Student: The target is archaeal elongation factor 1-beta, a translation protein, or possibly one domain of it. The site consists of strands and nearby loops, and the binder is a helical minibinder of 92 residues.

Target: MGQIVAAYDLMPESTEVNLEAVVKKIRGIVPKGVQVLDHKILPVAFGLKKINIGFSINDENETAGSDLENALSSLPGIENIECVSSTLL

Starting binder: SLRERKKNRIFALALRAAAALKAMQEGEDVEEKQELLEELMERMYEILQEMGGGEEEMDELLEELEDELEDESMKQLVQQLKIVFRVKAKQQ

Predicted starting complex, target first:
């Protein structure tokens, strides 16, 4: 009942960024109250790709969402993060 | 003014480029849309060069466009377009 399912698009700064390595790093930095769900590596343009990655966020932890966004924004090689869907369960 | 008209032309081209980028991500005519995107980007640089600007000013103009937009999905596409410009420039 108190879970938010959110998906994020993560845009790398270049085609040279190893996106699967970034996903592995994400699994090690997610804050308390956040679980990593599925991810996809999707094409954008000119060989550039993005990460689409889902999270389950415990709504009872008031800071889990902002802690997640801060963690994602700190990832080396990631230029931009964007929440592209969010559903309260 | 002539300068403002050129800026508005760049904005119009940028919106078309964002639409092409969206179509490519959805898998619609990817090769054709990539050629269109490249042509639009070149035209934007040509107009910017006529205004006396360079790559740094293009990034500033796209940020200005992003700030003026109200549609969240278009804002996101313009943000992506800024990165695409950077990537394309490196692929010489």
């Amino acid at each position: 009942m108190g879970q938010i399912v959110a998906a994020y698009d993560l845009m790398p700064e270049s085609t040279e960024v190893n996106l699967e390595a970034v996903v592995k790093k994400i699994r090690g930095i997610v804050p308390k109250g956040v679980q990593v769900l599925d991810h996809k590596i999707l094409p954008v343009a000119f060989g550039l790709k993005k990460i689409n990655i889902g999270f389950s966020i415990n709504d009872e932890n008031e800071t889990a969402g902002s802690d997640l966004e801060n963690a994602l924004s700190s990832l080396p090689g990631i230029e931009n993060i964007e929440c592209v869907s969010s559903t309260l369960l | 003014s002539l300068r403002e008209r050129k800026k508005n032309r760049i904005f119009a081209l940028a919106l078309r480029a964002a639409a092409a980028l969206k179509a490519m991500q959805e898998g619609e005519d990817v090769e054709e849309k990539q050629e269109l995107l490249e042509e639009l980007m070149e035209r934007m640089y040509e107009i910017l060069q006529e205004m006396g600007g360079g790559e740094e000013e293009m990034d500033e103009l796209l940020e200005e466009l992003e700030d003026e937009l109200e549609d969240e999905s278009m804002k996101q596409l313009v943000q992506q377009l800024k990165i695409v410009f950077r990537v394309k420039a490196k692929q010489q």

Tutor: All the structures and outcomes we discuss are computed, not measured. Each step changes the template, meaning the best design so far, and is compared with it.

Student: What does E38Y/V87M do? The binder's Glu38, on helix 2, rests against target Phe46, and its Val87, on helix 4, against target Leu48.

Tutor: The pair is predicted to diminish binding. No reliable pose emerges, so crowding by the larger side chains is only a guess, and neither change can be singled out.

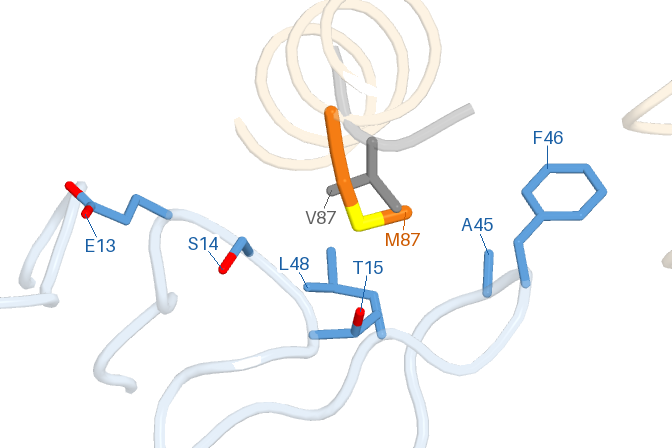
V87M is shown near target Phe46 and Leu48, with the old side chain gray, the new one orange and target residues blue. Dashes in these pictures mark polar contacts in a single prediction; the text goes by what most predictions agree on, which may be fewer bonds.

Student: And V84I? Binder Val84, on helix 4, touches target Ala45 and Phe46.

Tutor: Predicted binding diminishes, and the binder's placement is uncertain. No contacts are available to explain the cost of one extra carbon.

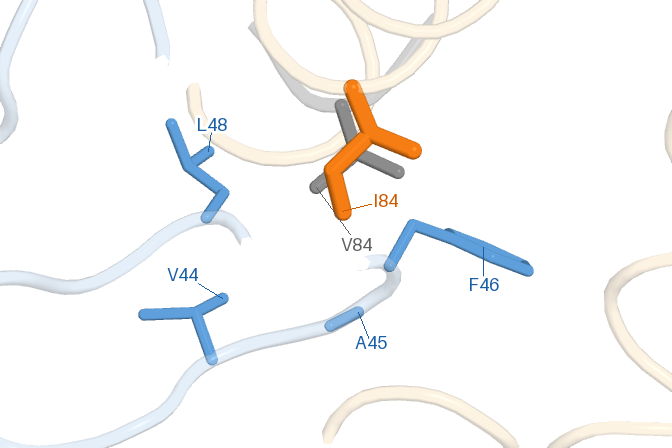
V84I is shown with target Val44, Ala45, Phe46 and Leu48.

Student: What about Q34K? Gln34, on helix 2, lies against target Phe46 and hydrogen-bonds to its backbone.

Tutor: This is expected to diminish binding. Lysine may fail to reproduce the amide's hydrogen bond, though there is no dependable pose to check.

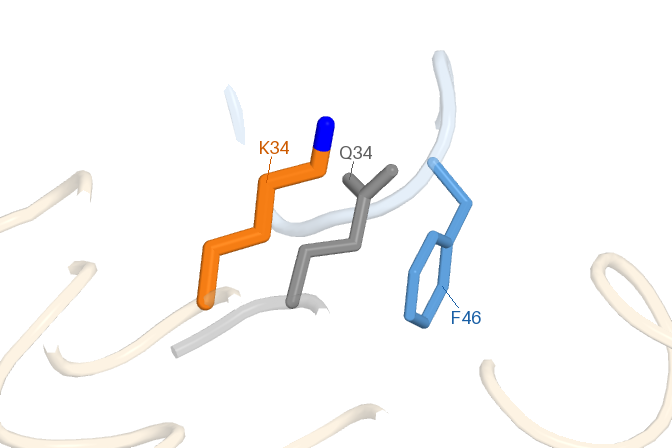
Q34K appears beside target Phe46.

Student: E38M replaces the glutamate lying against target Phe46. How does it fare?

Tutor: It diminishes modelled binding and leaves the pose unresolved. A hydrophobic chain may lack something the carboxylate supplies. The starting design remains the template.

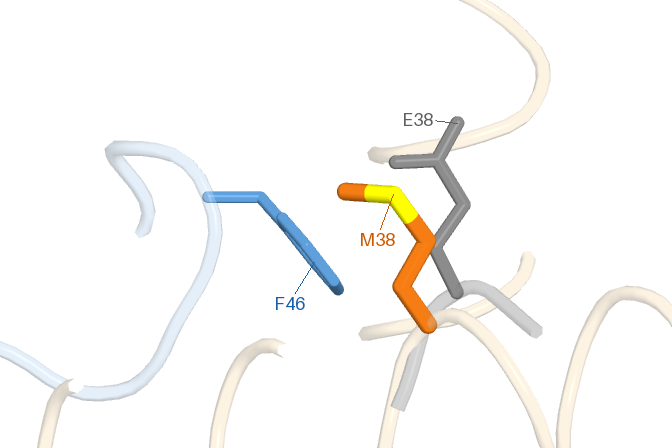
E38M appears beside target Phe46.

Student: What about Q25R/V84I? Gln25, on helix 1, hydrogen-bonds to target Lys50, while binder Val84 touches target Ala45 and Phe46.

Tutor: Together they are predicted to boost binding greatly, and both enter the template. Arg25 forms salt bridges with target Asp9 and Glu82 and touches the target's own Val84. Binder Ile84 meets target Val44 and Phe46. Nearby contacts shift: binder Met24 and Gln34 now reach target Val44, while binder Leu21 leaves it and Gln34 loses its backbone hydrogen bond.

Since V84I alone was unfavorable, arginine probably anchors an arrangement that accommodates isoleucine. Without Q25R alone, we cannot tell whether isoleucine adds anything.

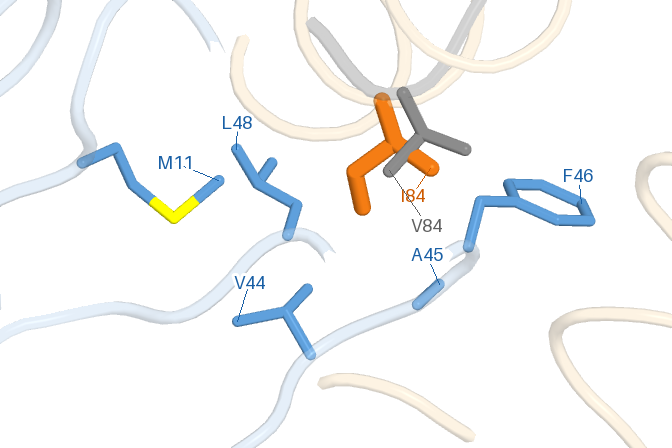
V84I is shown among target Met11, Val44, Ala45, Phe46 and Leu48.

Student: And E42I/Q91I? Glu42, on helix 2, touches target Phe46, and Gln91, on helix 4, hydrogen-bonds to that residue's backbone.

Tutor: The prediction is diminished binding. Both isoleucines touch Phe46, but the hydrogen bond is gone. That loss is a plausible cause, although the two changes are not separated.

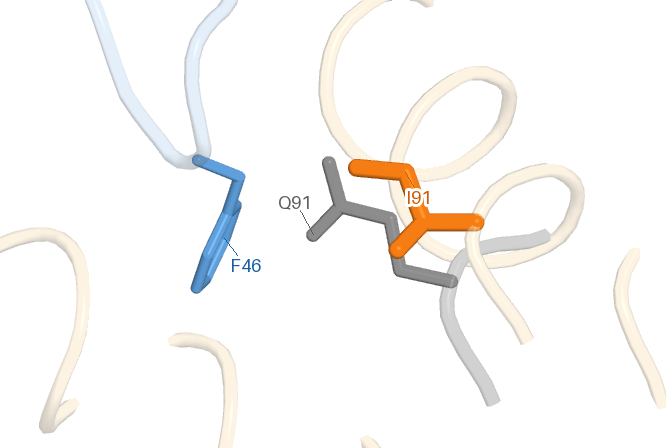
Q91I appears next to target Phe46.

Student: K88A shortens a helix 4 lysine that lies against target Phe46. What follows?

Tutor: Binding is predicted to diminish. Alanine hardly reaches the ring, and binder Arg25 loses its bridge to target Glu82. New contacts, including a bridge from binder Lys90 to target Glu79, apparently fail to compensate. Lysine's long hydrocarbon stem may help seat the binder.

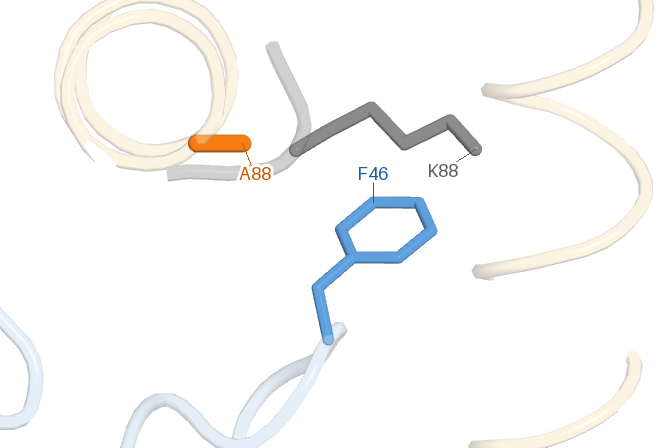
K88A is shown with target Phe46.

Student: What does Q34I do? In the template, Gln34 touches target Val44.

Tutor: It boosts predicted binding and is carried forward. Ile34 rests on target Pro43, binder Leu37 gains contact with target Val44, and binder Gln76 hydrogen-bonds to target Asn80. With position 34's original hydrogen bond already gone, a nonpolar side chain probably suits this hydrophobic stretch better.

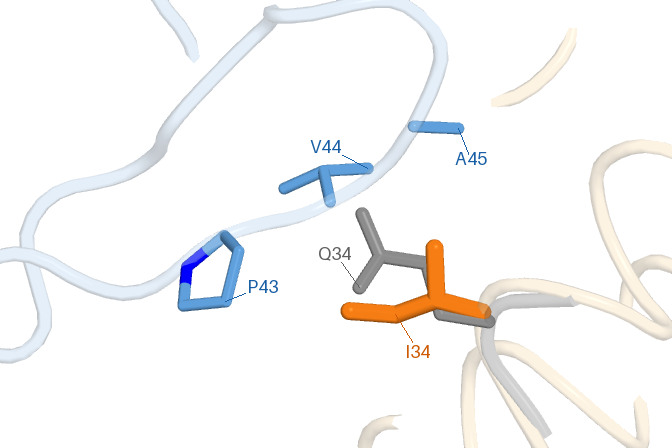
Q34I is shown alongside target Pro43, Val44 and Ala45.

Student: And L77I, where the helix 4 leucine only grazes target Glu82?

Tutor: Predicted binding is essentially unchanged, so the template keeps leucine. Isoleucine is similarly peripheral, which may explain the indifference.

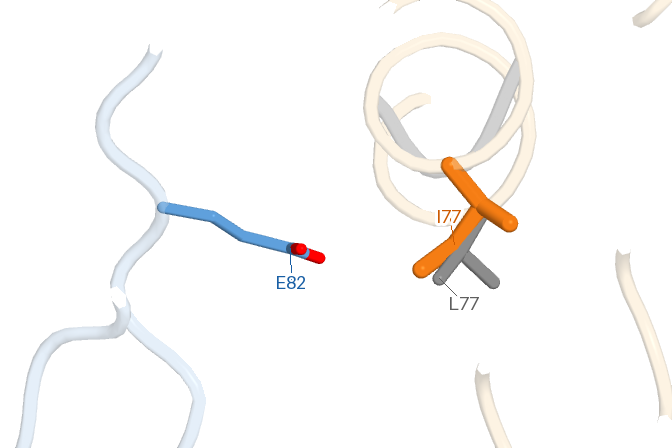
L77I appears near target Glu82.

Student: What about Q79H? Binder Gln79, on helix 4, hydrogen-bonds to target Asn80.

Tutor: Histidine is expected to diminish binding. It only brushes target Asn80 and Glu82. Binder Gln76 switches its hydrogen bond from Asn80 to Glu82, and Arg25 loses its bridge there. The rigid ring may be unable to reach as the flexible amide does.

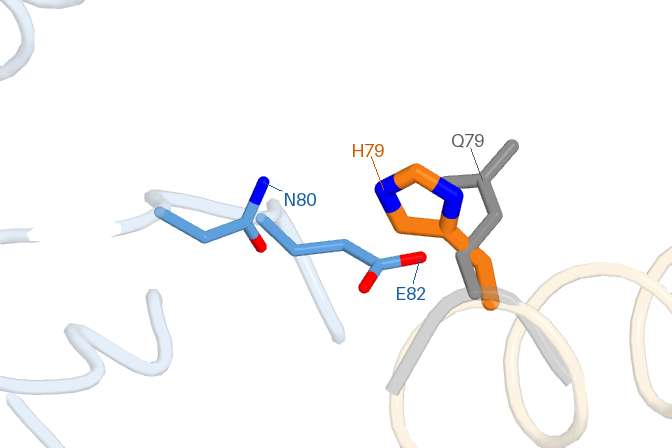
Q79H is shown near target Asn80 and Glu82, with the old binder laid onto the new pose.

Student: How about N8R/I34Q? Asn8, on helix 1, has no lasting target contact, and Ile34 touches target Pro43.

Tutor: Computed binding diminishes. Arg8 finds no steady partner either, while Gln34 returns to target Val44, and binder Gln76 and Gln79 lose their hydrogen bonds to target Asn80. Undoing Q34I is the likelier cause, though Arg8 could contribute.

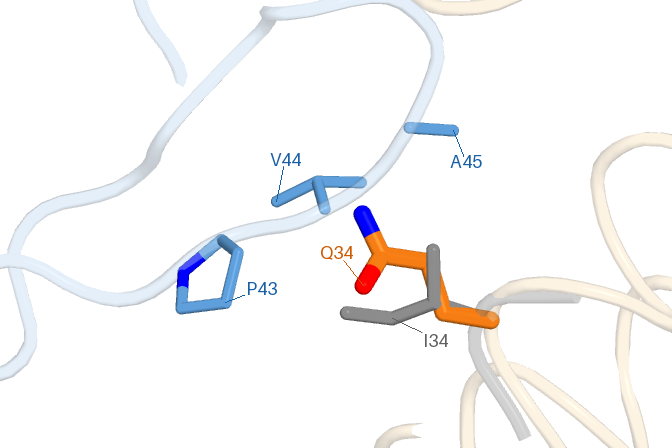
I34Q is shown alongside target Pro43, Val44 and Ala45.

Student: What does E38F do? Glu38 now touches target Ala45 and Phe46 and hydrogen-bonds to the Phe46 backbone.

Tutor: It is predicted to diminish binding sharply, leaving no trustworthy pose. Phenylalanine cannot make that hydrogen bond. The earlier methionine and tyrosine variants also fit a preference for glutamate, although their template lacked this bond, so it may not be the whole reason.

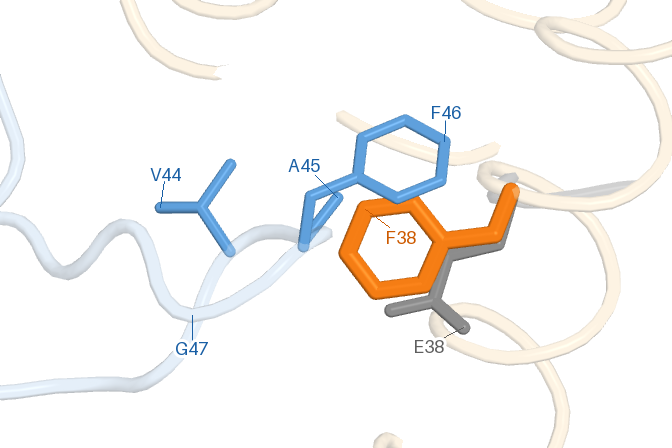
E38F is shown near target Val44, Ala45, Phe46 and Gly47, with the variant laid onto the template's pose.

Student: And E38F/I83N? Besides replacing that glutamate, it changes Ile83, on helix 4, which touches target Met11 and Glu79.

Tutor: Again, predicted binding is greatly diminished, and the binder cannot be placed reliably. Asparagine may suit Met11 poorly, but E38F alone already brings a large loss, so the effect of I83N is unknown.

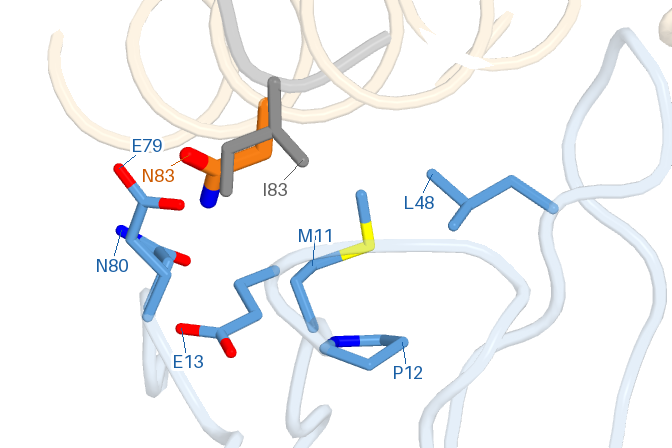
I83N is shown near target Met11, Leu48 and Glu79, with the variant laid onto the template's pose.

Student: What about Q80I? Binder Gln80, on helix 4, touches target Met11 and hydrogen-bonds to target Asn80 and Glu82.

Tutor: The change diminishes modelled binding. Isoleucine touches Met11 and Asn80, but its side chain cannot hydrogen-bond, and binder Gln76 and Gln79 also lose their bonds to Asn80. Gln80 seems to support a shared polar network.

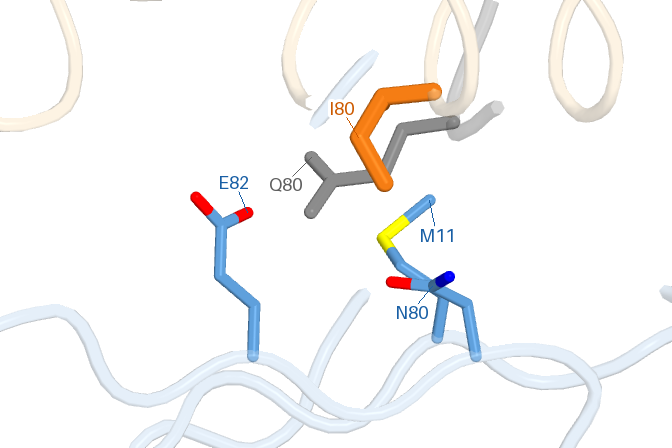
Q80I appears with target Met11, Asn80 and Glu82.

Student: And Q76N? Gln76, on helix 4, hydrogen-bonds to target Asn80 and lies against target Glu82.

Tutor: Asparagine is predicted to boost binding and joins the template. The contacts are the same, so they do not explain the gain. Perhaps the shorter amide gives up less freedom to make the same bond.

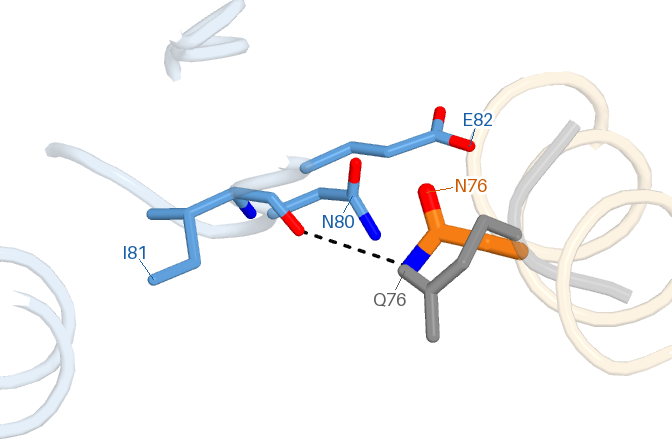
Q76N is shown beside target Asn80, Ile81 and Glu82.

Student: What does R25H do? Arg25 forms a salt bridge with target Glu82 and touches target Val84.

Tutor: Binding is expected to diminish, so arginine stays. Histidine merely skims target Lys50. Being shorter and mostly uncharged, it probably cannot sustain the bridge.

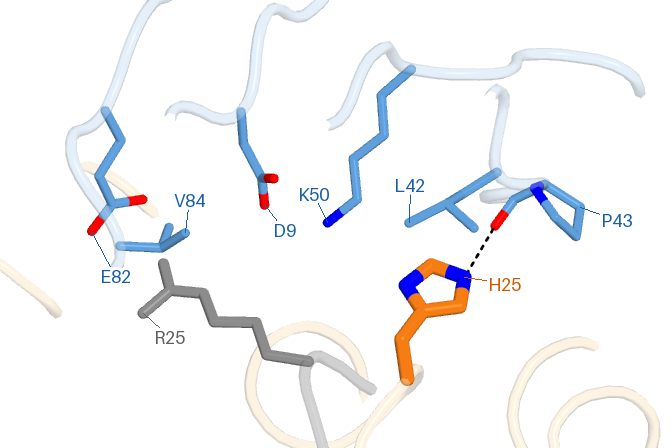
R25H is shown near target Asp9, Lys50, Glu82 and Val84.

Student: Which design comes out best overall?

Tutor: The one carrying Q25R/Q34I/Q76N/V84I. Together these changes are predicted to boost binding greatly over the start, with a confidently modelled interface.

Final binder: SLRERKKNRIFALALRAAAALKAMREGEDVEEKIELLEELMERMYEILQEMGGGEEEMDELLEELEDELEDESMKNLVQQLKIIFRVKAKQQ

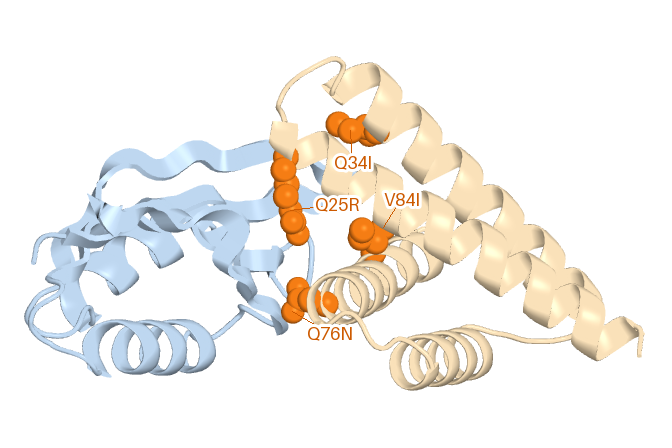
The final complex shows the target in pale blue and the binder in pale orange, with side chains that differ from the start as orange spheres.

Student: So what does this target want from a binder?

Tutor: The predictions favor nonpolar cover for target Pro43 through Phe46, Leu48 and Met11. The binder supplies it with Met24, Ile34, Leu37, Met41, Ile83, Ile84 and Val87, along with the long chain of Lys88. Several of these are supported only by their contacts, and Ile84 is favored only in company with Arg25.

They also favor polar partners around that cover: binder Glu38 and Gln91 for the backbone of target Phe46, Arg25 and Arg86 for target Glu82 and Glu79 respectively, and amides at binder positions 76, 79 and 80 for target Asn80, with the shorter asparagine at 76.

They argue against aromatic or hydrophobic replacements at binder position 38, histidine at 25 or 79, isoleucine at 80 and alanine at 88. Added hydrophobicity looks most useful where the target is nonpolar and no hydrogen bond has to be given up.